# Side-chain changes in a minibinder against a DUF177 protein

The target is a bacterial DUF177 domain-containing protein, possibly a single domain of it, and the binder is a 79-residue miniprotein.

Target: MLKIAFTKITTKEQYCELAYEGLILKGNLKRKSDNIVLFKANLNGILAHKCDSCGDDININVNENLELILSDGAFKDELGELSDAVEFFDGFIDLSELANSEIQSFKSDYFYCKNCKNNKGE

Starting design: SPLTKEEVLELLKSAFPELVKEYGIEKVEELKLIGEYPDYNIYELILLTKKGEKYHMIARIDEKEKQVLIIKFEKLPPQ

Structure prediction before any mutation:
């Protein structure tokens, strides 16, 4: 497991690239404040999945841009803005957890093989 | 013990097959252990491509889990 200490992230962009479950997460980390790091990244690759209609094996093309607020400890949204924030409580950014969370969110949608798409889900 | 050039190349091929293919990475020309930590080591690499291009890479490598985190990857100017 590869983690990056919050204390190592400066106001200059820090490149990172990680392989996770056949996908590539790559982007930059940049400190915004004492406890806030902005993560701008792309998750790209082919994700194995099953058709949500018939259960056949399918491949999903993933190409998702991410902008995440990474909080060292509890996140307080002082401006009342709704943002994608992820809290860490051990002083480390866990990039594999970010990739996994995005994959699980992506999989919460429905995906169909070409045959089931063409049949309109009969 | 530090990883060899061949071991690092195989890790890159396994963890980042599309990067190796896209850039045509052929071999690790230079390898330097630049940091040792309990859970990973940091390596500095010069990679040589099939086209004769060189790339500078810094990577954190967890040998036990066979995980690679690339923290720098840039093309070097021609010599």
């Amino acid at each position: 497991m590869l983690k990056i200490a919050f204390t190592k992230i400066t106001t200059k962009e820090q490149y990172c690239e990680l392989a996770y479950e056949g996908l590539i997460l790559k982007g930059n980390l940049k400190r915004k404040s004492d406890n806030i790091v902005l993560f701008k990244a792309n998750l790209n690759g082919i994700l194995a999945h099953k058709c949500d209609s018939c259960g056949d094996d399918i491949n999903i093309n993933v190409n998702e841009n991410l902008e995440l607020i990474l909080s060292d400890g509890a996140f307080k949204d002082e401006l009342g803005e709704l943002s994608d924030a992820v809290e860490f409580f051990d002083g480390f950014i866990d990039l594999s957890e970010l990739a996994n969370s995005e994959i699980q969110s992506f999989k919460s949608d429905y995906f169909y093989c070409k045959n089931c798409k063409n049949n309109k889900g009969e | 013990s530090p990883l060899t050039k061949e071991e690092v190349l195989e890790l890159l091929k396994s963890a980042f097959p599309e990067l190796v293919k896209e850039y045509g990475i052929e071999k690790v020309e230079e390898l330097k252990l630049i940091g040792e930590y309990p859970d990973y080591n940091i390596y500095e690499l010069i990679l040589l491509t099939k086209k004769g291009e060189k790339y500078h890479m810094i990577a954190r490598i967890d040998e036990k889990e066979k995980q690679v985190l690339i923290i720098k990857f840039e093309k070097l100017p021609p010599q």

The binder's fourth strand lies along a target strand, with I70 pairing backbone to backbone with target E17. Binder L69 rests among target L2, I4, L18 and L95, while F16 reaches from a loop to cover target E17, L18, A19 and I24. Near the target's N-terminus, binder R60, D62 and Q67 hydrogen-bond to its backbone, and binder Y40 leans on target L2.

All structures and binding effects here are computed, not measured. Each mutant carries one binder change and is compared with the template, the best design so far.

## 1. K to F at position 72

Predicted affinity is far lower. K72, on the fourth strand, only grazes target Y15, yet with phenylalanine the binder has no reliable placement. So slight a contact does not explain the loss.

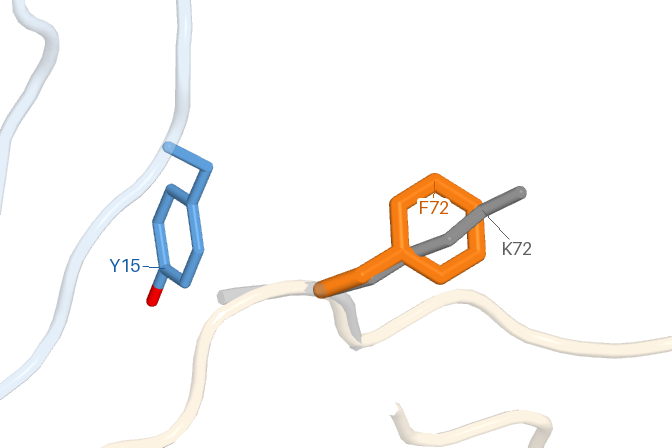
K to F at position 72 near target Y15, overlaid on the template's pose, with the old side chain gray, the new one orange and target residues blue. Only one of the repeated predictions is pictured each time, with dashes for its possible hydrogen bonds; the discussion ignores those that don't recur across predictions.

## 2. F to K at position 16

Computed binding drops sharply. The ring lies across target E17, L18, A19 and I24, and the lysine mutant finds no convincing pose. A flexible, charged chain probably suits this largely nonpolar patch poorly.

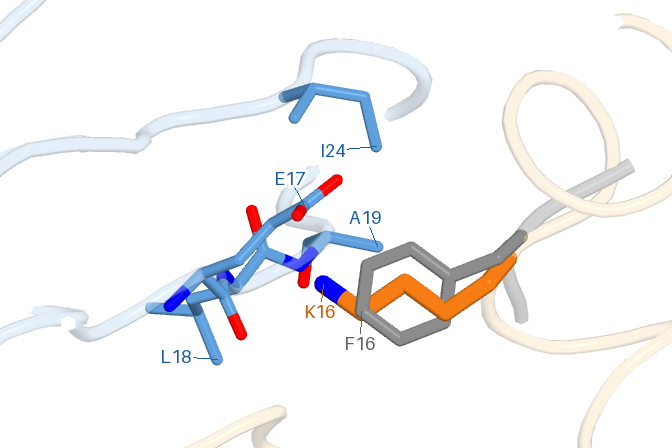
F to K at position 16, overlaid on the template's pose beside target E17, L18, A19 and I24.

## 3. L to R at position 69

This mutant ranks far lower. Leucine fits into the hydrophobic cluster of target L2, I4, L18 and L95. With arginine the docking becomes uncertain, plausibly because burying a charge there is costly.

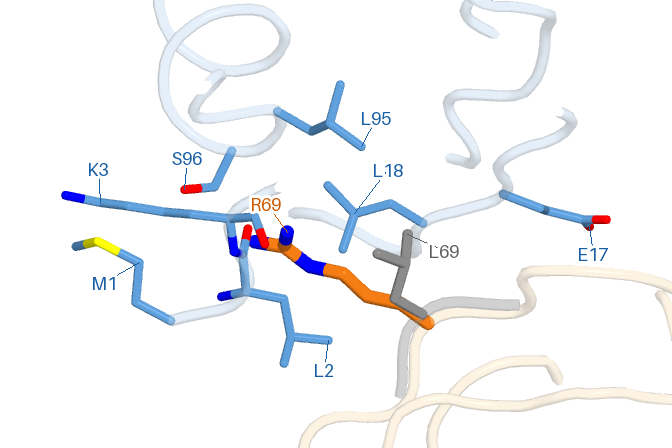
L to R at position 69, overlaid on the template's pose near target L2, L18 and L95.

## 4. K to H at position 72

The predicted effect is neutral, and the template keeps K72. Histidine brushes target Y15 as lightly as lysine does, so the lysine's charge appears dispensable.

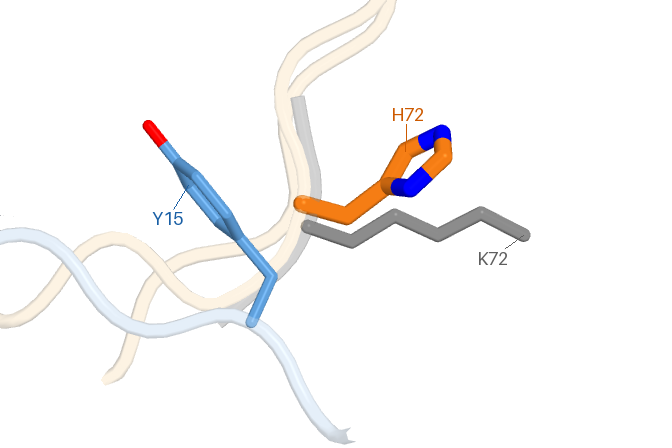
K to H at position 72, beside target Y15.

## 5. Q to W at position 67

The change is expected to reduce affinity greatly. Q67, on the fourth strand, hydrogen-bonds to the backbone of target M1 and touches target L2. No dependable pose emerges with tryptophan, which may be too bulky to reproduce that arrangement.

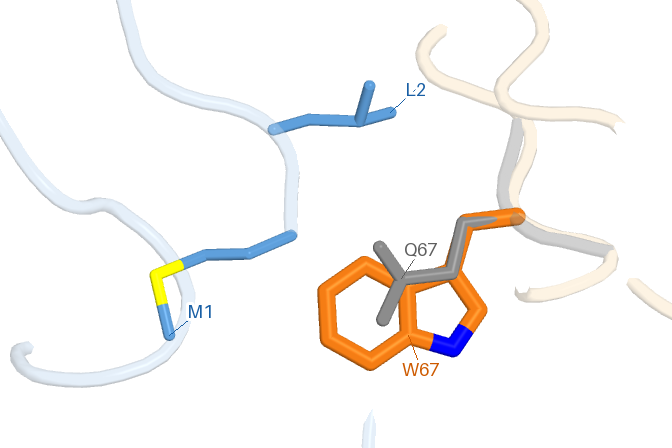
Q to W at position 67, overlaid on the template's pose beside target M1 and L2.

## 6. L to K at position 69

Computed binding goes down steeply. Lysine, like arginine, leaves the binder without a well-defined position. Together they suggest that the leucine-rich target surface around binder L69 needs a nonpolar partner.

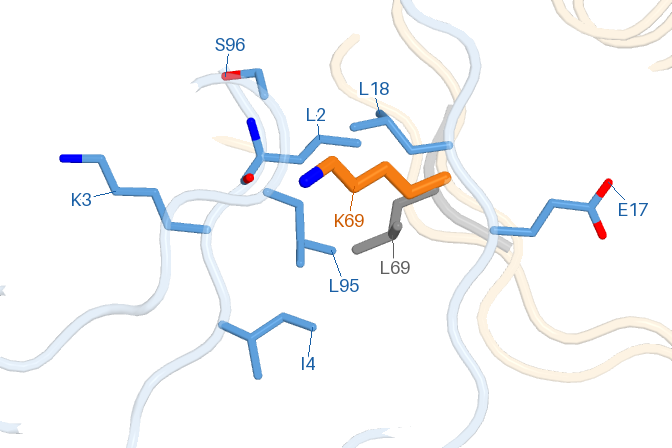
L to K at position 69, overlaid on the template's pose near target L2, I4, L18 and L95.

## 7. I to F at position 70

The predicted effect is strongly negative. I70 both pairs with the backbone of target E17 and rests against that residue, whereas the mutant cannot be placed reliably. The beta-branched isoleucine may support the strand pairing better than a large ring.

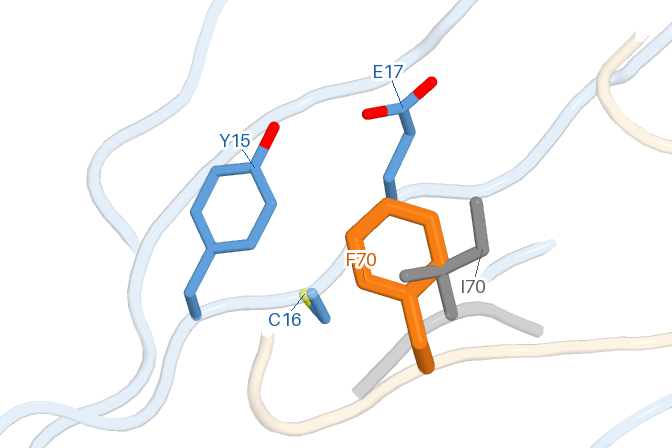
I to F at position 70, with target Y15, C16 and E17.

## 8. F to N at position 16

Predicted affinity is much lower. The ring's contact around target L18 and I24 gives way to an ill-defined complex. Asparagine is probably too small and polar to cover this surface.

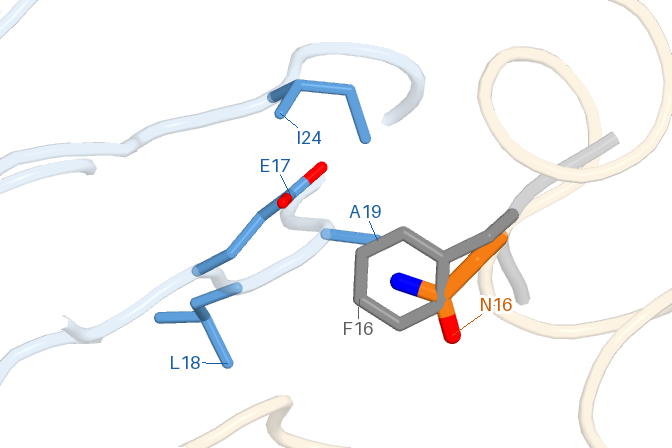
F to N at position 16, overlaid on the template's pose beside target E17, L18, A19 and I24.

## 9. L to F at position 19

The mutant ranks lower. L19, on the second helix, only just reaches target E17, and with phenylalanine the pose is uncertain. More hydrophobic bulk presumably offers little to a carboxylate.

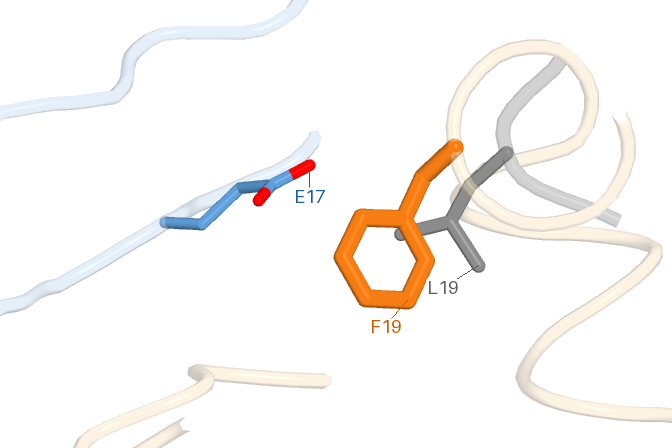
L to F at position 19, beside target E17.

## 10. F to L at position 16

Computed binding falls a long way. Leucine keeps the position hydrophobic, yet yields no trustworthy pose. The patch around target L18 and I24 therefore seems to need the ring's size or flat shape as well.

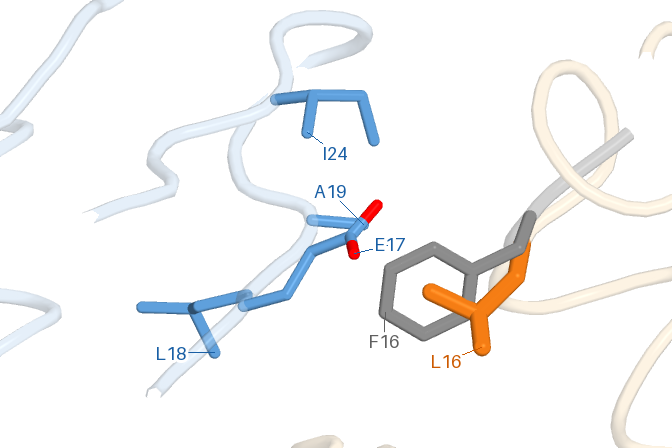
F to L at position 16, overlaid on the template's pose beside target E17, L18, A19 and I24.

## 11. R to N at position 60

Predicted affinity is higher, and N60 enters the template. From the third strand, both arginine and asparagine hydrogen-bond to the backbone of target K3. Asparagine may do so more cheaply, with less flexibility to lose and no positive charge beside that lysine.

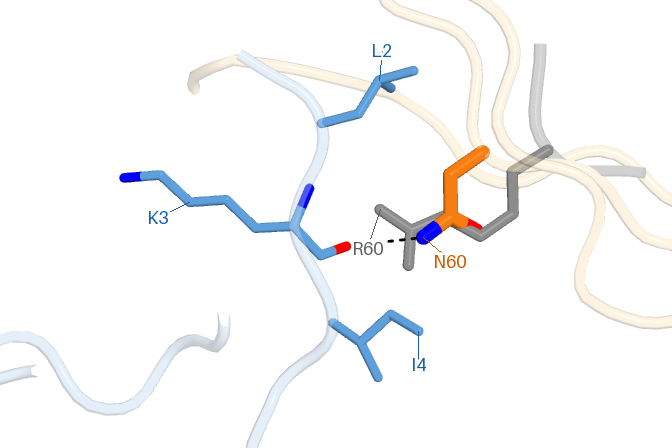
R to N at position 60, with target L2, K3 and I4.

## 12. G to E at position 35

The change is expected to enhance affinity and is carried forward. Glycine, on the first strand, makes no lasting target contact, while glutamate forms a salt bridge with K8 in a target helix, the likely source of the gain. Elsewhere, binder Q67 recovers its hydrogen bond to target M1, while binder D62 and L69 lose their packing against target L2 and I4, respectively.

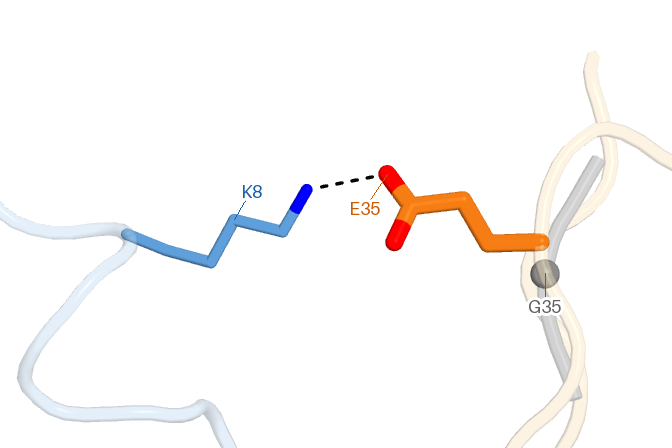
G to E at position 35, beside target K8.

## 13. Y to W at position 40

This mutant ranks far lower. In the current template, Y40 on the second strand lies against target K3 and F92. Tryptophan is also aromatic but gives no credible docking, perhaps because its larger ring does not fit.

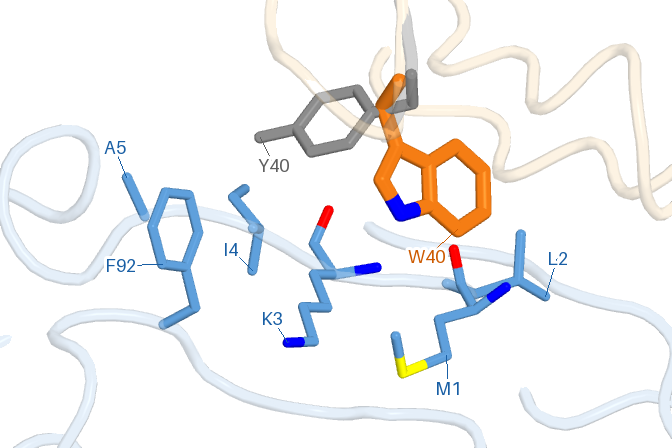
Y to W at position 40, overlaid on the template's pose near target L2, K3 and F92.

## 14. L to K at position 19

Computed binding goes up, so K19 joins N60 and E35 in the template. Where leucine merely skims target E17, lysine makes a salt bridge. Its reach and positive charge appear well matched to that acidic side chain.

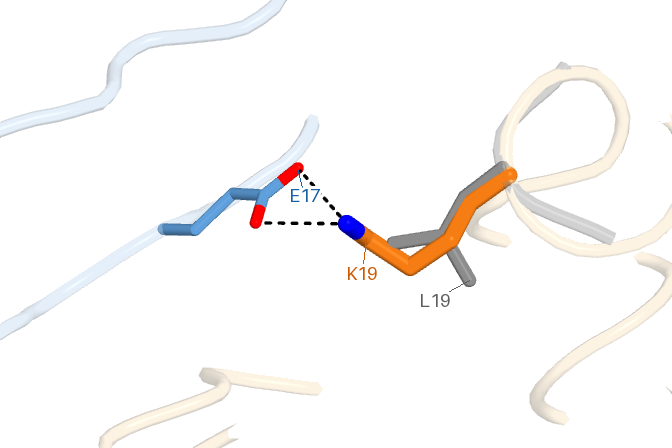
L to K at position 19, beside target E17.

## 15. K to N at position 19

The predicted effect is negative. The salt bridge to target E17 becomes a hydrogen bond, and binder F16 picks up contact with target A19. A neutral amide apparently cannot replace the charge pairing.

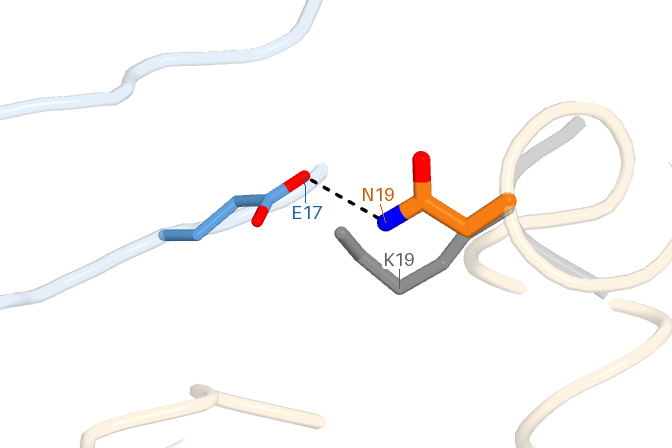
K to N at position 19, beside target E17.

## 16. I to E at position 71

Predicted affinity is lower. The backbone of I71, on the fourth strand, hydrogen-bonds to target Q14, whereas glutamate only brushes target Y15. Binder Y37 and Y40 leave target F92, and binder N60 loses its bond to target K3. Binder Y40 instead touches target L2 and bonds to the K3 backbone, while binder F16 gains target A19. Such scattered changes suggest that the binder shifts as a whole.

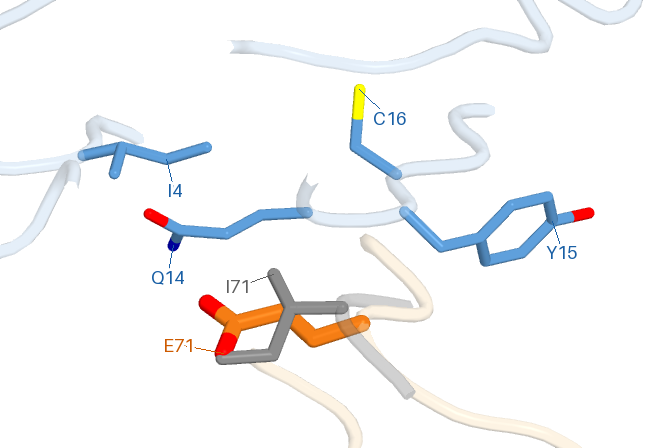
I to E at position 71, with target I4, Q14, Y15 and C16.

## 17. K to Y at position 19

Computed binding goes down sharply. Tyrosine lies against target E17 without the salt bridge, and binder I70 loses its packing on that residue. New contacts from binder F16 to target A19, and from binder L69 to target I4 and E17, apparently cannot make up for these losses.

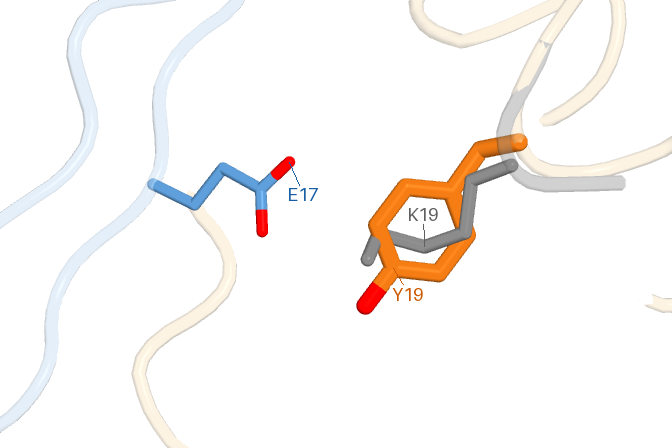
K to Y at position 19, beside target E17.

## 18. I to Y at position 71

The change is expected to reduce affinity. Tyrosine keeps the backbone hydrogen bond to target Q14 and adds packing against target I4. However, binder Y40 loses target F92 and binder L69 loses target C16, so the larger ring may disturb the fit elsewhere.

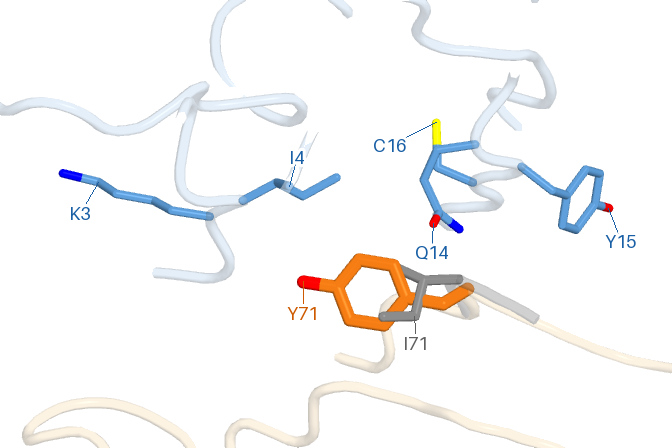
I to Y at position 71, with target K3, I4, Q14, Y15 and C16.

## 19. F to D at position 16

The mutant ranks lower. F16 covers target E17, L18 and I24 in this template. Aspartate touches target A19 instead and brings a negative charge close to target E17, probably adding repulsion to the loss of nonpolar contact.

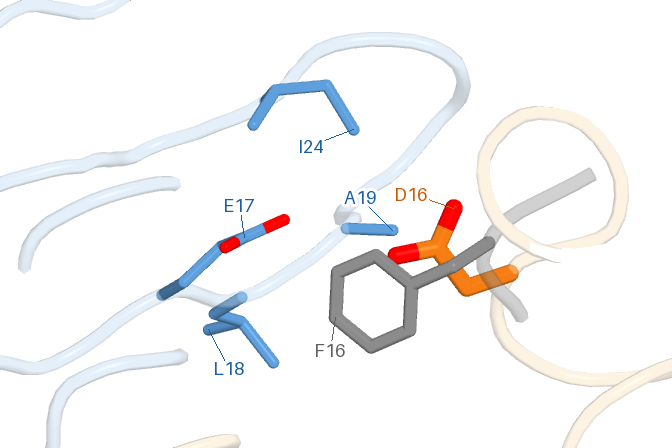
F to D at position 16, with target E17, L18, A19 and I24.

## The final design and what the target wants

The best design is mutant 14, which combines R to N at position 60, G to E at position 35 and L to K at position 19. Its predicted affinity is far higher than that of the start, and its interface is modelled with confidence.

Final design: SPLTKEEVLELLKSAFPEKVKEYGIEKVEELKLIEEYPDYNIYELILLTKKGEKYHMIANIDEKEKQVLIIKFEKLPPQ

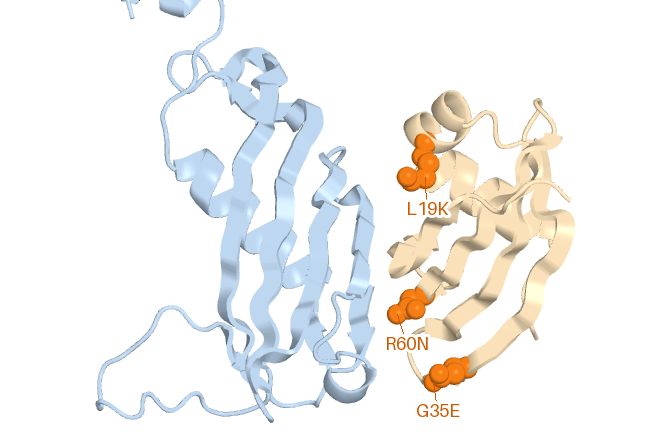
The final complex, with the target pale blue, the binder pale orange and side chains that differ from the start as orange spheres.

The predictions favor a binder that pairs its fourth strand with the target's, with isoleucines at 70 and 71 making backbone hydrogen bonds to target E17 and Q14. Beside these, they favor well-fitted nonpolar contacts: leucine at 69 against target L2, C16, L18 and L95, phenylalanine at 16 over target L18 and I24, and tyrosine at 40 against target K3 and F92.

Around this core, they favor complementary charges, with lysine at 19 for target E17 and glutamate at 35 for target K8. Neutral amides at 60 and 67 suit the target's N-terminal backbone. Binder Y37, D39 and D62 also engage target F92, K3 and M1, respectively, though no mutant tests them.

The predictions disfavor positive charge at 69, glutamate at 71, a non-aromatic residue at 16 and a neutral one at 19. They also disfavor new or larger rings at 19, 40, 67, 70, 71 and 72, where every such change tried lowers computed binding.